Target, an HPr family phosphocarrier protein from unclassified Oscillospiraceae (possibly one domain of it): MEMKIRLATVQDAAMFVTKMENIAGDADLKLGSRTVDAKSLIGVLQLGVGQETVLDIHSDQEGERMKDVLKAYIV

Starting antibody Fv: VH: QVQLQETGGGLVQPGGSMKISCVTSGFTSELSLISWVRQSPGKGLEWVAEIGNPSIGRTTYYAPSVKGRFTVSRDDSQNMVYLQMNNLRAEDTGIYYCAQSDLRRPAFDYWGQGTTVTVSS VL: DIVLTQTPLTLPVSPGQRATISCRASQSLLRAGDNLLNWYQQKPGQPPKLLVHAASNLASGVPARFSGSGSGTDFTLTIHPVEPEDFATYYCQQTVSYPYTFGGGTKLEIK

Predicted starting complex, target first:
């Protein structure tokens, strides 16, 4: 499941990664051709705070569950 | 054990400039941030500015009351964080603390002893 | 900006009794399951000292007579029993969004 998100601050990035660490399965954060593990705080920070990115949660069930949790970041 | 110490405070006239410093020592995490927090007898505690560790991009944030006038910076080779204060006003008077927090646990668990900045004619 | 309102402004209490300090936020401090509200103690001539983080977690070395509770917009710091060294000013702080803001303080005084 894919959704567009923006992590406006480094604090947003840290809180986002904390939420991603609690999902079952893999999740990726994408900006253009760059892909990082959404469960890796350093990876997410290297991708760039403040950018519109695509979150890909590999399990559609986990993705649907996470929509409410991530509502503040969805654009 | 993290230790923080502020230096460089003093008396300055309204409209003047001053740079204050925070020396850090001891182990810090790669997710740490240093904030400046000021305190005046009538206004209590006010968060002023923040700068992140190099590993999180040295990102900076400012309170609206100081944005455009204050600049936070760091020199990691000397374990120093600076606050450059320009166009100082009487309401900037107070004790300035540097304090350390962490991205995953945003709370100030280490504080310096503070340095006093007085803006008066 | 998130406004934090502490009550009471001054709290007279006798040693051995319970002190209860309230912090009310102008908007929810709950962010994705975490209540980002901290409590600090400050004695004259000293910097603030962290007591509680994320509403209810005691900082290292803080005595068990301190406890934090609450969620959303209403938070409480409780000291039971109050000891002589606990007479100080107490501040709440939110770290849910920039700018971080503090409450106005509650001065715990000997009755």
């Amino acid at each position: 499941m894919e959704m567009k998100i923006r992590l406006a601050t480094v604090q947003d990035a840290a809180m986002f990664v904390t939420k991603m660490e609690n999902i079952a399965g893999d999740a990726d954060l994408k900006l253009g051709s760059r892909t990082v593990d959404a469960k890796s705080l350093i990876g997410v920070l290297q991708l760039g705070v403040g950018q519109e990115t695509v979150l890909d949660i590999h399990s559609d069930q986990e993705g649907e569950r996470m929509k409410d949790v991530l509502k503040a970041y969805i654009v | 054990q993290v230790q923080l110490q502020e230096t460089g405070g003093g008396l300055v006239q309204p409209g003047g400039s001053m740079k204050i410093s925070c020396v850090t020592s001891g182990f810090t995490s790669e997710l740490s941030l240093i904030s400046w927090v000021r305190q005046s007898p009538g206004k209590g505690l006010e968060w002023v500015a923040e700068i992140g560790n190099p590993s999180i991009g040295r990102t900076t944030y400012y309170a609206p009351s100081v944005k455009g006038r204050f600049t936070v910076s760091r020199d990691d080779s000397q374990n120093m964080v600076y606050l450059q204060m320009n166009n100082l006003r009487a309401e900037d008077t107070g004790i300035y603390y540097c304090a350390q927090s962490d991205l995953r646990r945003p709370a100030f668990d280490y504080w310096g002893q503070g340095t006093t900045v007085t803006v008066s004619s | 900006d998130i406004v934090l309102t502490q009550t009471p402004l001054t709290l007279p209490v006798s040693p051995g009794q319970r002190a209860t300090i309230s912090c009310r936020a102008s908007q929810s401090l709950l962010r994705a399951g975490d209540n980002l509200l901290n409590w600090y103690q400050q004695k004259p001539g000293q910097p603030p000292k962290l007591l509680v983080h994320a509403a209810s977690n005691l900082a290292s070395g803080v005595p068990a007579r301190f406890s934090g509770s609450g969620s959303g917009t209403d938070f409480t710091l409780t000291i039971h029993p109050v000891e002589p060294e606990d007479f100080a000013t107490y501040y709440c702080q939110q770290t849910v969004s920039y700018p971080y803001t503090f409450g106005g303080g509650t001065k715990l005084e000997i009755k």

The site was largely helical, combining nonpolar target residues (V10, A14, M15, L41, L45) with polar Q11 and charged D12, K19 and E21. In the starting design, VH lay against the nonpolar group and paired R104 with E21, while VL touched M15, hydrogen-bonded to Q11 and formed salt bridges from R31 to D12 and from D34 to K19.

All structures and outcomes here were computed, and none was measured. Binder residues are marked VH or VL and numbered sequentially along each chain; unmarked residues belong to the target. Each step was made on, and compared with, the template, meaning the best design up to that point.

Step 1, VH R104->K/VL R31->Y/VL L36->F, was disfavored by the calculation. The replaced residues had supplied the salt bridges to E21 and D12 and packing on M15. Lysine preserves a positive charge whereas tyrosine does not, but the variant could not be placed reliably, and no single cause could be assigned.

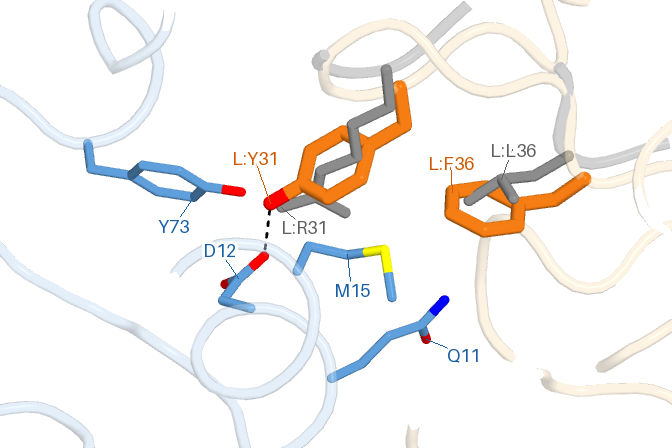
VL R31->Y/VL L36->F near Q11, D12, M15 and Y73, with old side chains gray, new ones orange and target residues blue. Dashes in these pictures mark polar contacts in a single prediction; some don't hold up in repeat predictions, and the text doesn't count them.

In step 2, VH P106->L/VL A32->Q/VL Y98->Q was inferior by the score. These loop residues had rested on M15, K19 and T9, respectively, and the VL A32 backbone had hydrogen-bonded to K19. The new binding mode was uncertain; a longer side chain at VL 32 or the loss of the rigid proline may have disturbed the fit.

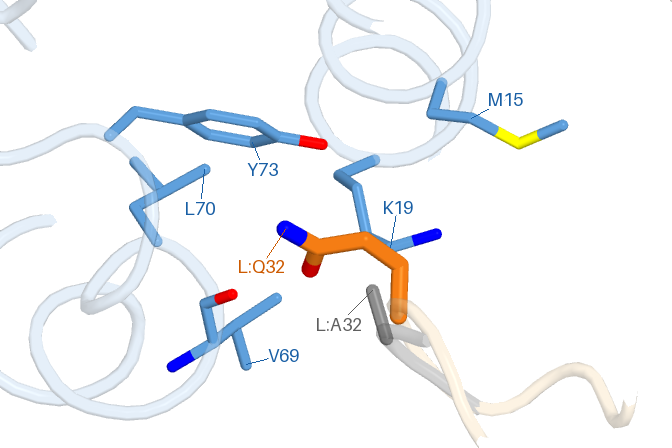
VL A32->Q, overlaid on the template's pose, near M15, K19 and Y73.

Step 3, VL L36->F/VL V96->L, was predicted to strengthen binding and became the template. In CDR-L1, the leucine had reached only M15, whereas the broader phenylalanine ring covered both Q11 and M15. VL 96 went from grazing Q11 to having no persistent contact, and VH T59 and VH Y61 gave up contacts at T9 and V10. The ring was the likelier source of the gain, although it was not tested alone.

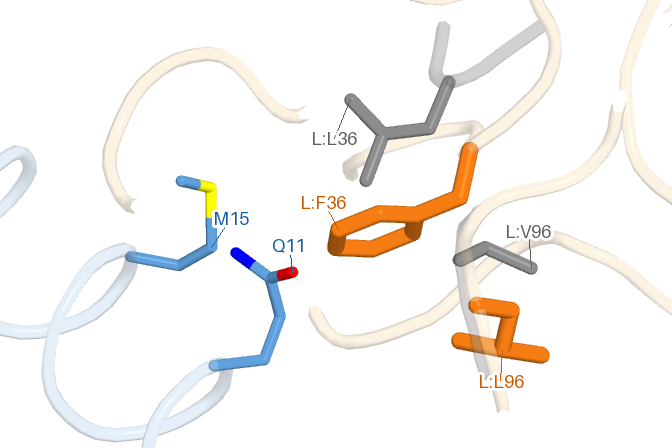
VL L36->F/VL V96->L beside Q11 and M15.

With VH L103->I/VL R31->G, step 4 was less likely to bind, by the model. The CDR-H3 isoleucine still touched V10 but lacked the leucine's backbone hydrogen bond to Q11, and glycine could not pair with D12. The Fv shifted, gaining some VH packing while VL A32 and VL D34 lost their polar links to K19. Removing the arginine may have loosened CDR-L1 as a whole.

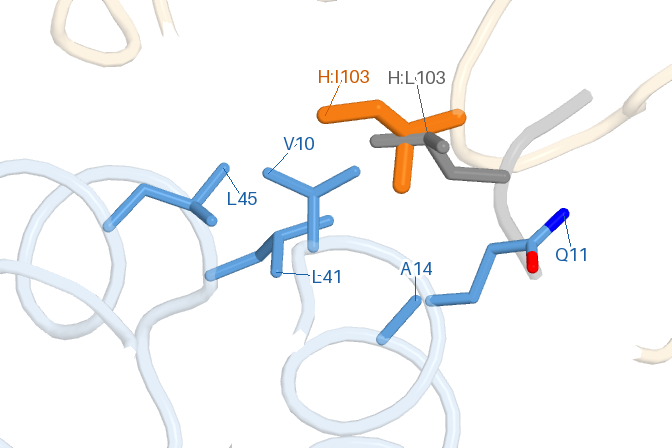
VH L103->I among V10, Q11, A14 and L41.

For step 5, VH S55->R/VH L103->F, the score was essentially unchanged, and the template was kept. Phenylalanine preserved the V10 contact and the backbone bond to Q11, and added packing on Q11. The CDR-H2 arginine found no partner where serine had brushed I42. VH 103 thus appeared to have room for a ring, without evident benefit.

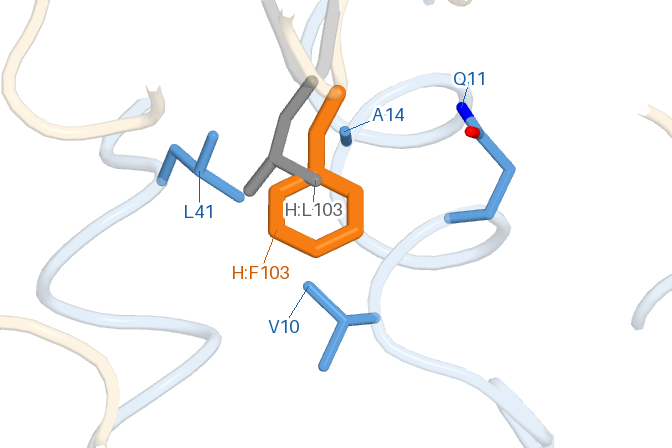
VH L103->F among V10, Q11, A14 and L41.

Step 6, VH I34->M/VH R104->K, was strongly favored by the calculation and was carried forward. Lysine retained the arginine's salt bridge to E21 and also lay against T18 and L41, while VH L31 gained I42 and VH L103 gained L41. Its slimmer tip may have let VH settle closer to the nonpolar patch. Neither residue at VH 34 made a lasting target contact, but an indirect contribution from methionine remained possible.

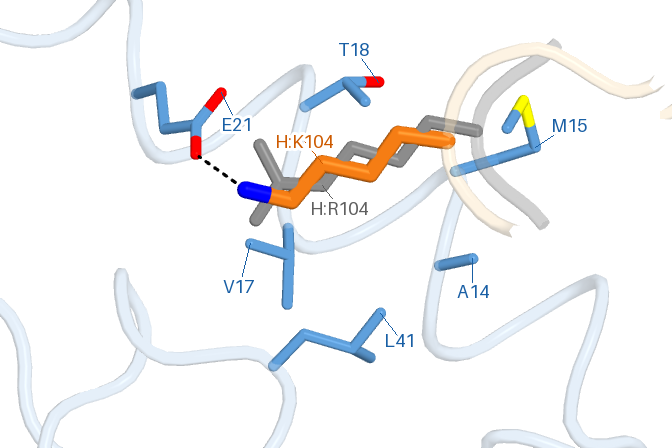
VH R104->K near T18, E21 and L41.

Step 7 introduced VH L31->F/VH S55->V/VL L30->E and was superior by the score, giving a new template. In CDR-H1, phenylalanine covered L41 and I42, as leucine had. VH 55 still only skimmed I42, and VL 30 stayed clear of the target. The larger ring may have filled the nonpolar surface better, but the unchanged contacts did not explain the gain.

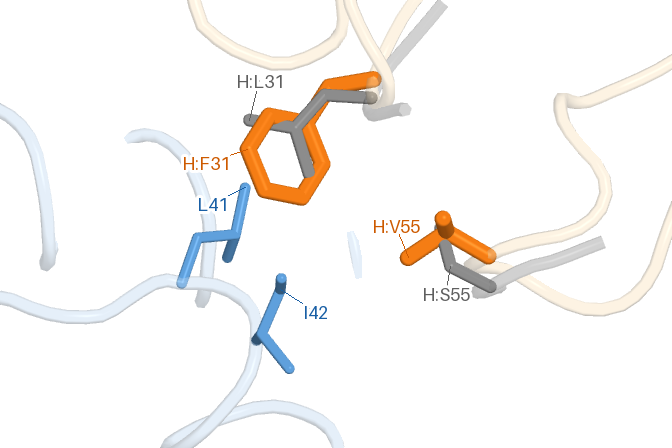
VH L31->F/VH S55->V beside L41 and I42.

In step 8, VH V55->S/VH K104->L/VL F36->L was predicted to weaken binding. Leucine at VH 104 lay on A14, M15 and T18 but had no charge to offer E21, and leucine at VL 36 lost the ring's hold on Q11 and M15. VH 55 remained marginal. The Fv moved, drawing VH F31 off L41 and I42, and new packing by VH L33 and VH I56 apparently did not compensate.

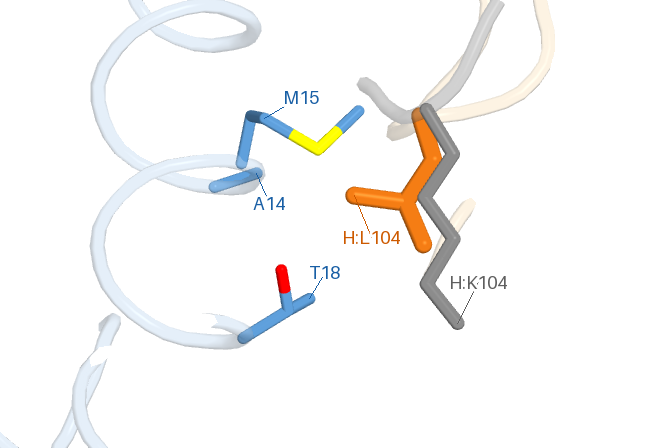
VH K104->L near A14, M15 and T18, with the template overlaid on the new pose.

Step 9, VL R31->Y/VL G33->Y, was far less likely to bind, by the model, and yielded no dependable pose. The arginine had paired with D12, while the glycine had made no regular contact. Either the missing charge or two bulky rings in one loop could have been responsible.

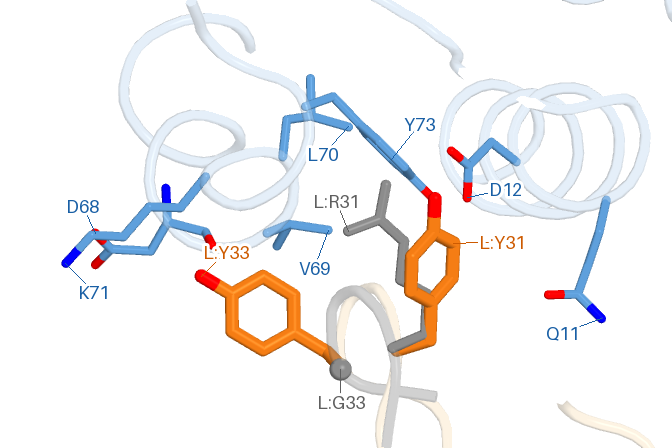
VL R31->Y/VL G33->Y, overlaid on the template's pose, near D12, D68 and Y73.

The calculation neither favored nor disfavored step 10, VH D109->S/VL G33->Y, which was not retained. Unlike glycine, tyrosine hydrogen-bonded to D68 and lay against D68 and V69; VH 109 was out of contact before and after. That this tyrosine was tolerated pointed to VL R31->Y as the likelier liability in step 9.

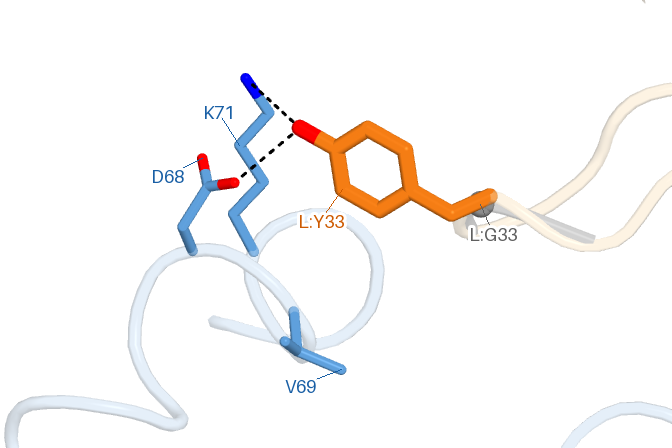
VL G33->Y beside D68, V69 and K71.

Step 11, VL G33->Y/VL Y100->W, scored about level with the template, which stayed in place. The tyrosine again reached D68 and V69. In CDR-L3, tryptophan brushed Q11, which VL Y100 no longer contacted in the template, and the backbone bond from VL L96 to Q11 was lost. Extending the interface toward D68 again brought no net gain.

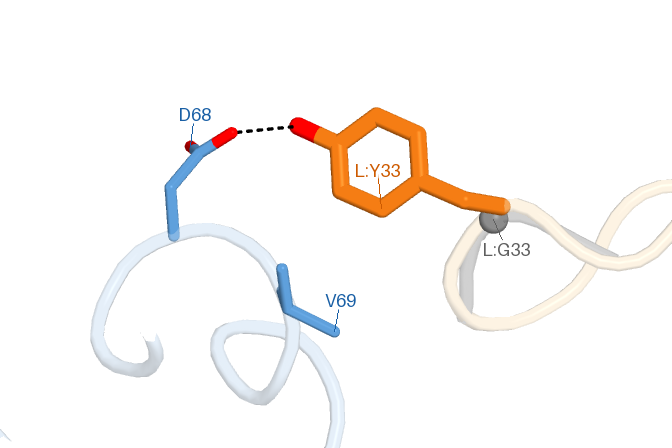
VL G33->Y beside D68 and V69.

In step 12, VH N53->S/VL R31->Y was markedly inferior by the score. Tyrosine still touched D12, but a neutral hydrogen bond replaced the salt bridge, and the backbones of VL T95 and VL L96 both released Q11. Since VH 53 stayed off the target, the arginine's loss was the more plausible cause.

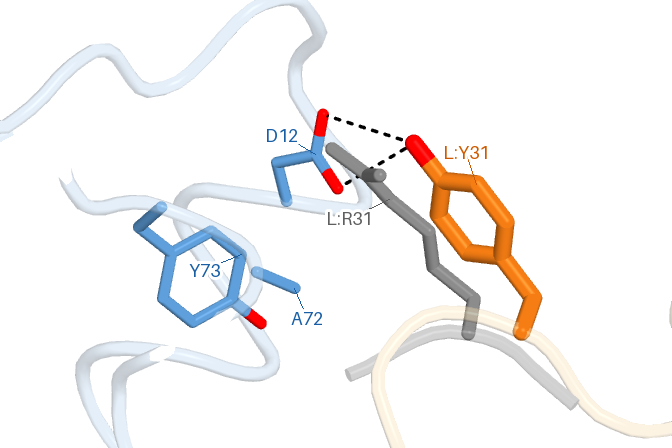
VL R31->Y near D12, A72 and Y73.

Step 13, VH V55->F/VL F36->W, was predicted to weaken binding substantially. Tryptophan kept M15 but not Q11, and VH 55 lost its slight touch on I42. Both CDR-L3 backbone bonds to Q11 disappeared, and VH L103 exchanged its L41 contact for a backbone bond to Q11. The indole may have been too large for the space that phenylalanine occupied.

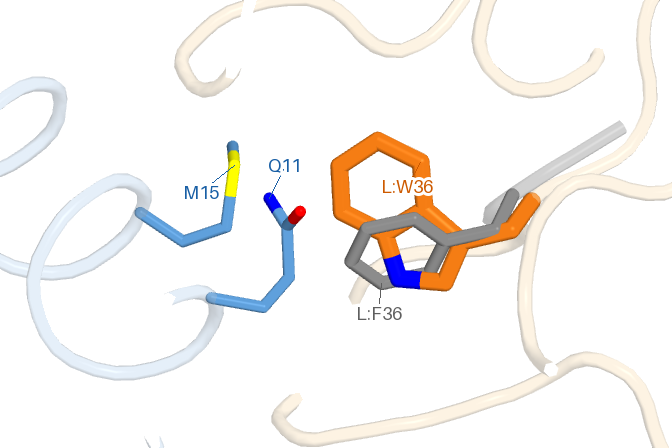
VL F36->W beside Q11 and M15.

Step 14 restored two starting residues, VH F31->L/VH K104->R, and was heavily disfavored by the calculation. Leucine held L41 but no longer I42, and VL L96 lost its bond to Q11. Arginine kept the E21 salt bridge, hydrogen-bonded to T18 and touched A14 and L41. Charge pairing alone was apparently insufficient, although the two effects could not be separated.

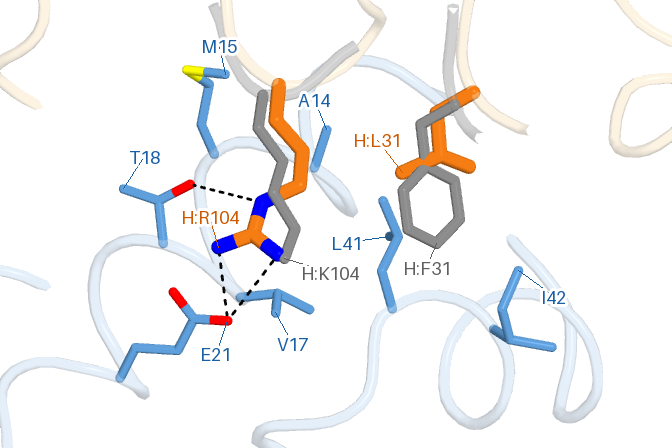
VH F31->L/VH K104->R near T18, E21, L41 and I42.

Step 15, VH K104->R/VL R31->K, was less likely to bind, by the model, although both charges were conserved. The VL lysine still paired with D12, but the VH arginine kept only L41, losing T18 and E21. VH L103 also left L41, and the VL L96 bond to Q11 broke. The two basic residues did not appear freely interchangeable, probably because their shapes differ.

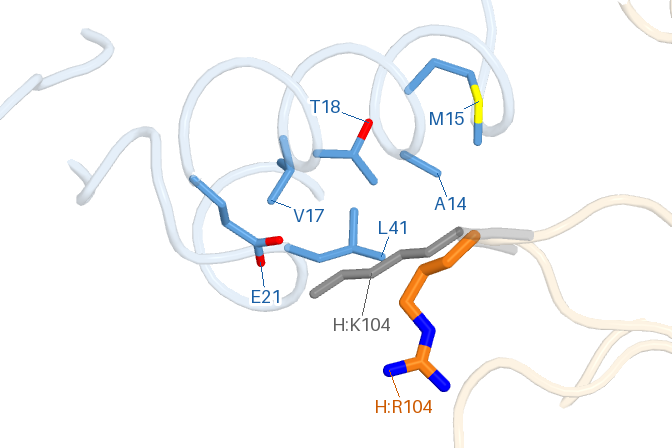
VH K104->R near T18, E21 and L41.

Step 16, VL R31->T/VL L96->I, proved far inferior by the score, and its position on the target was unresolved. Short, neutral threonine could not reproduce the salt bridge to D12. Isoleucine, which branches next to the main chain, may also have disturbed the backbone bond that leucine had made to Q11.

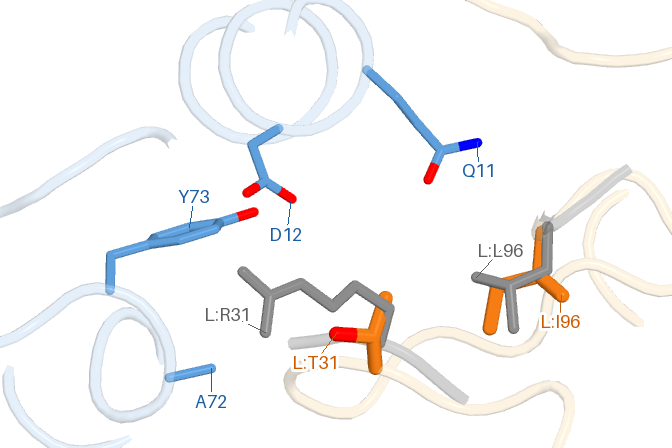
VL R31->T/VL L96->I, overlaid on the template's pose, near Q11 and D12.

For step 17, VL R31->Y/VL A32->G/VL T95->S, binding was predicted to weaken sharply. The original residues had engaged D12, K19 with Y73, and Q11, respectively. No reliable pose emerged, so the loss of charge could not be distinguished from looser packing or greater loop flexibility.

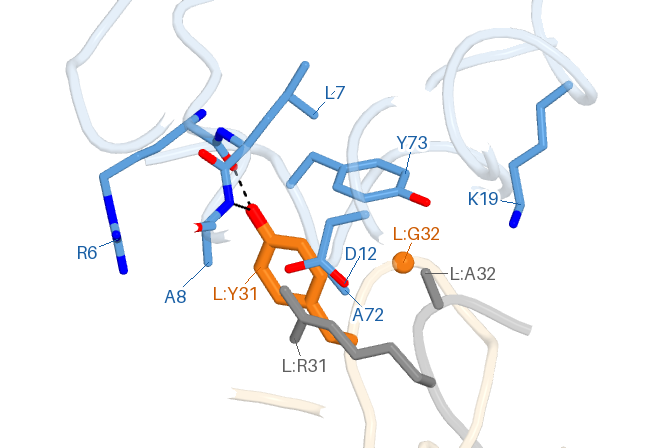
VL R31->Y/VL A32->G near D12, K19 and Y73.

The best design overall was that of step 7, carrying VH L31->F/VH I34->M/VH S55->V/VH R104->K and VL L30->E/VL L36->F/VL V96->L. It was far superior to the start by the score, and its interface was modelled with confidence.

Final sequence: VH: QVQLQETGGGLVQPGGSMKISCVTSGFTSEFSLMSWVRQSPGKGLEWVAEIGNPVIGRTTYYAPSVKGRFTVSRDDSQNMVYLQMNNLRAEDTGIYYCAQSDLKRPAFDYWGQGTTVTVSS VL: DIVLTQTPLTLPVSPGQRATISCRASQSLERAGDNFLNWYQQKPGQPPKLLVHAASNLASGVPARFSGSGSGTDFTLTIHPVEPEDFATYYCQQTLSYPYTFGGGTKLEIK

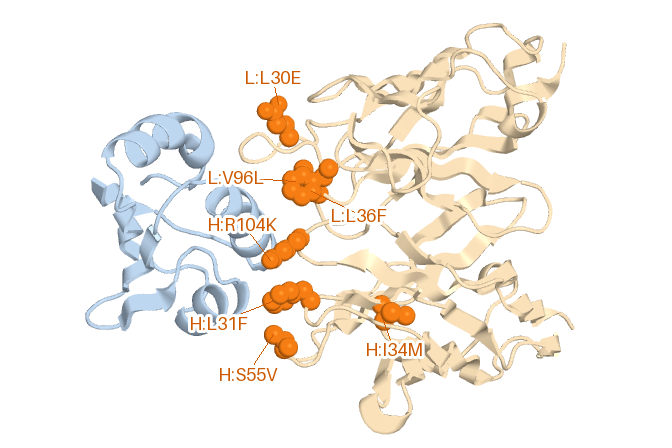
The final complex, with the target pale blue, the binder pale orange and side chains that differ from the start as orange spheres.

The predictions favored a binder that matched the target's charges and covered the nonpolar surface between them. The charged positions were VL R31 for D12, VL D34 for K19 and VH K104 for E21, with lysine preferred there and also packing on T18 and L41. Phenylalanine suited VH 31, over L41 and I42, and VL 36, over Q11 and M15, while leucine at VH 103 spanned V10 and L41. Small VL A32 lay against Y73 with its backbone bonded to K19, and the backbones of VL T95 and VL L96 held Q11.

The calculations argued against replacing VL R31, since every variant that did so fared worse, and against arginine or leucine at VH 104 or tryptophan at VL 36. Added contacts at D68 and V69 offered no predicted advantage. Because replacements were always made in groups, each of these preferences remained an inference.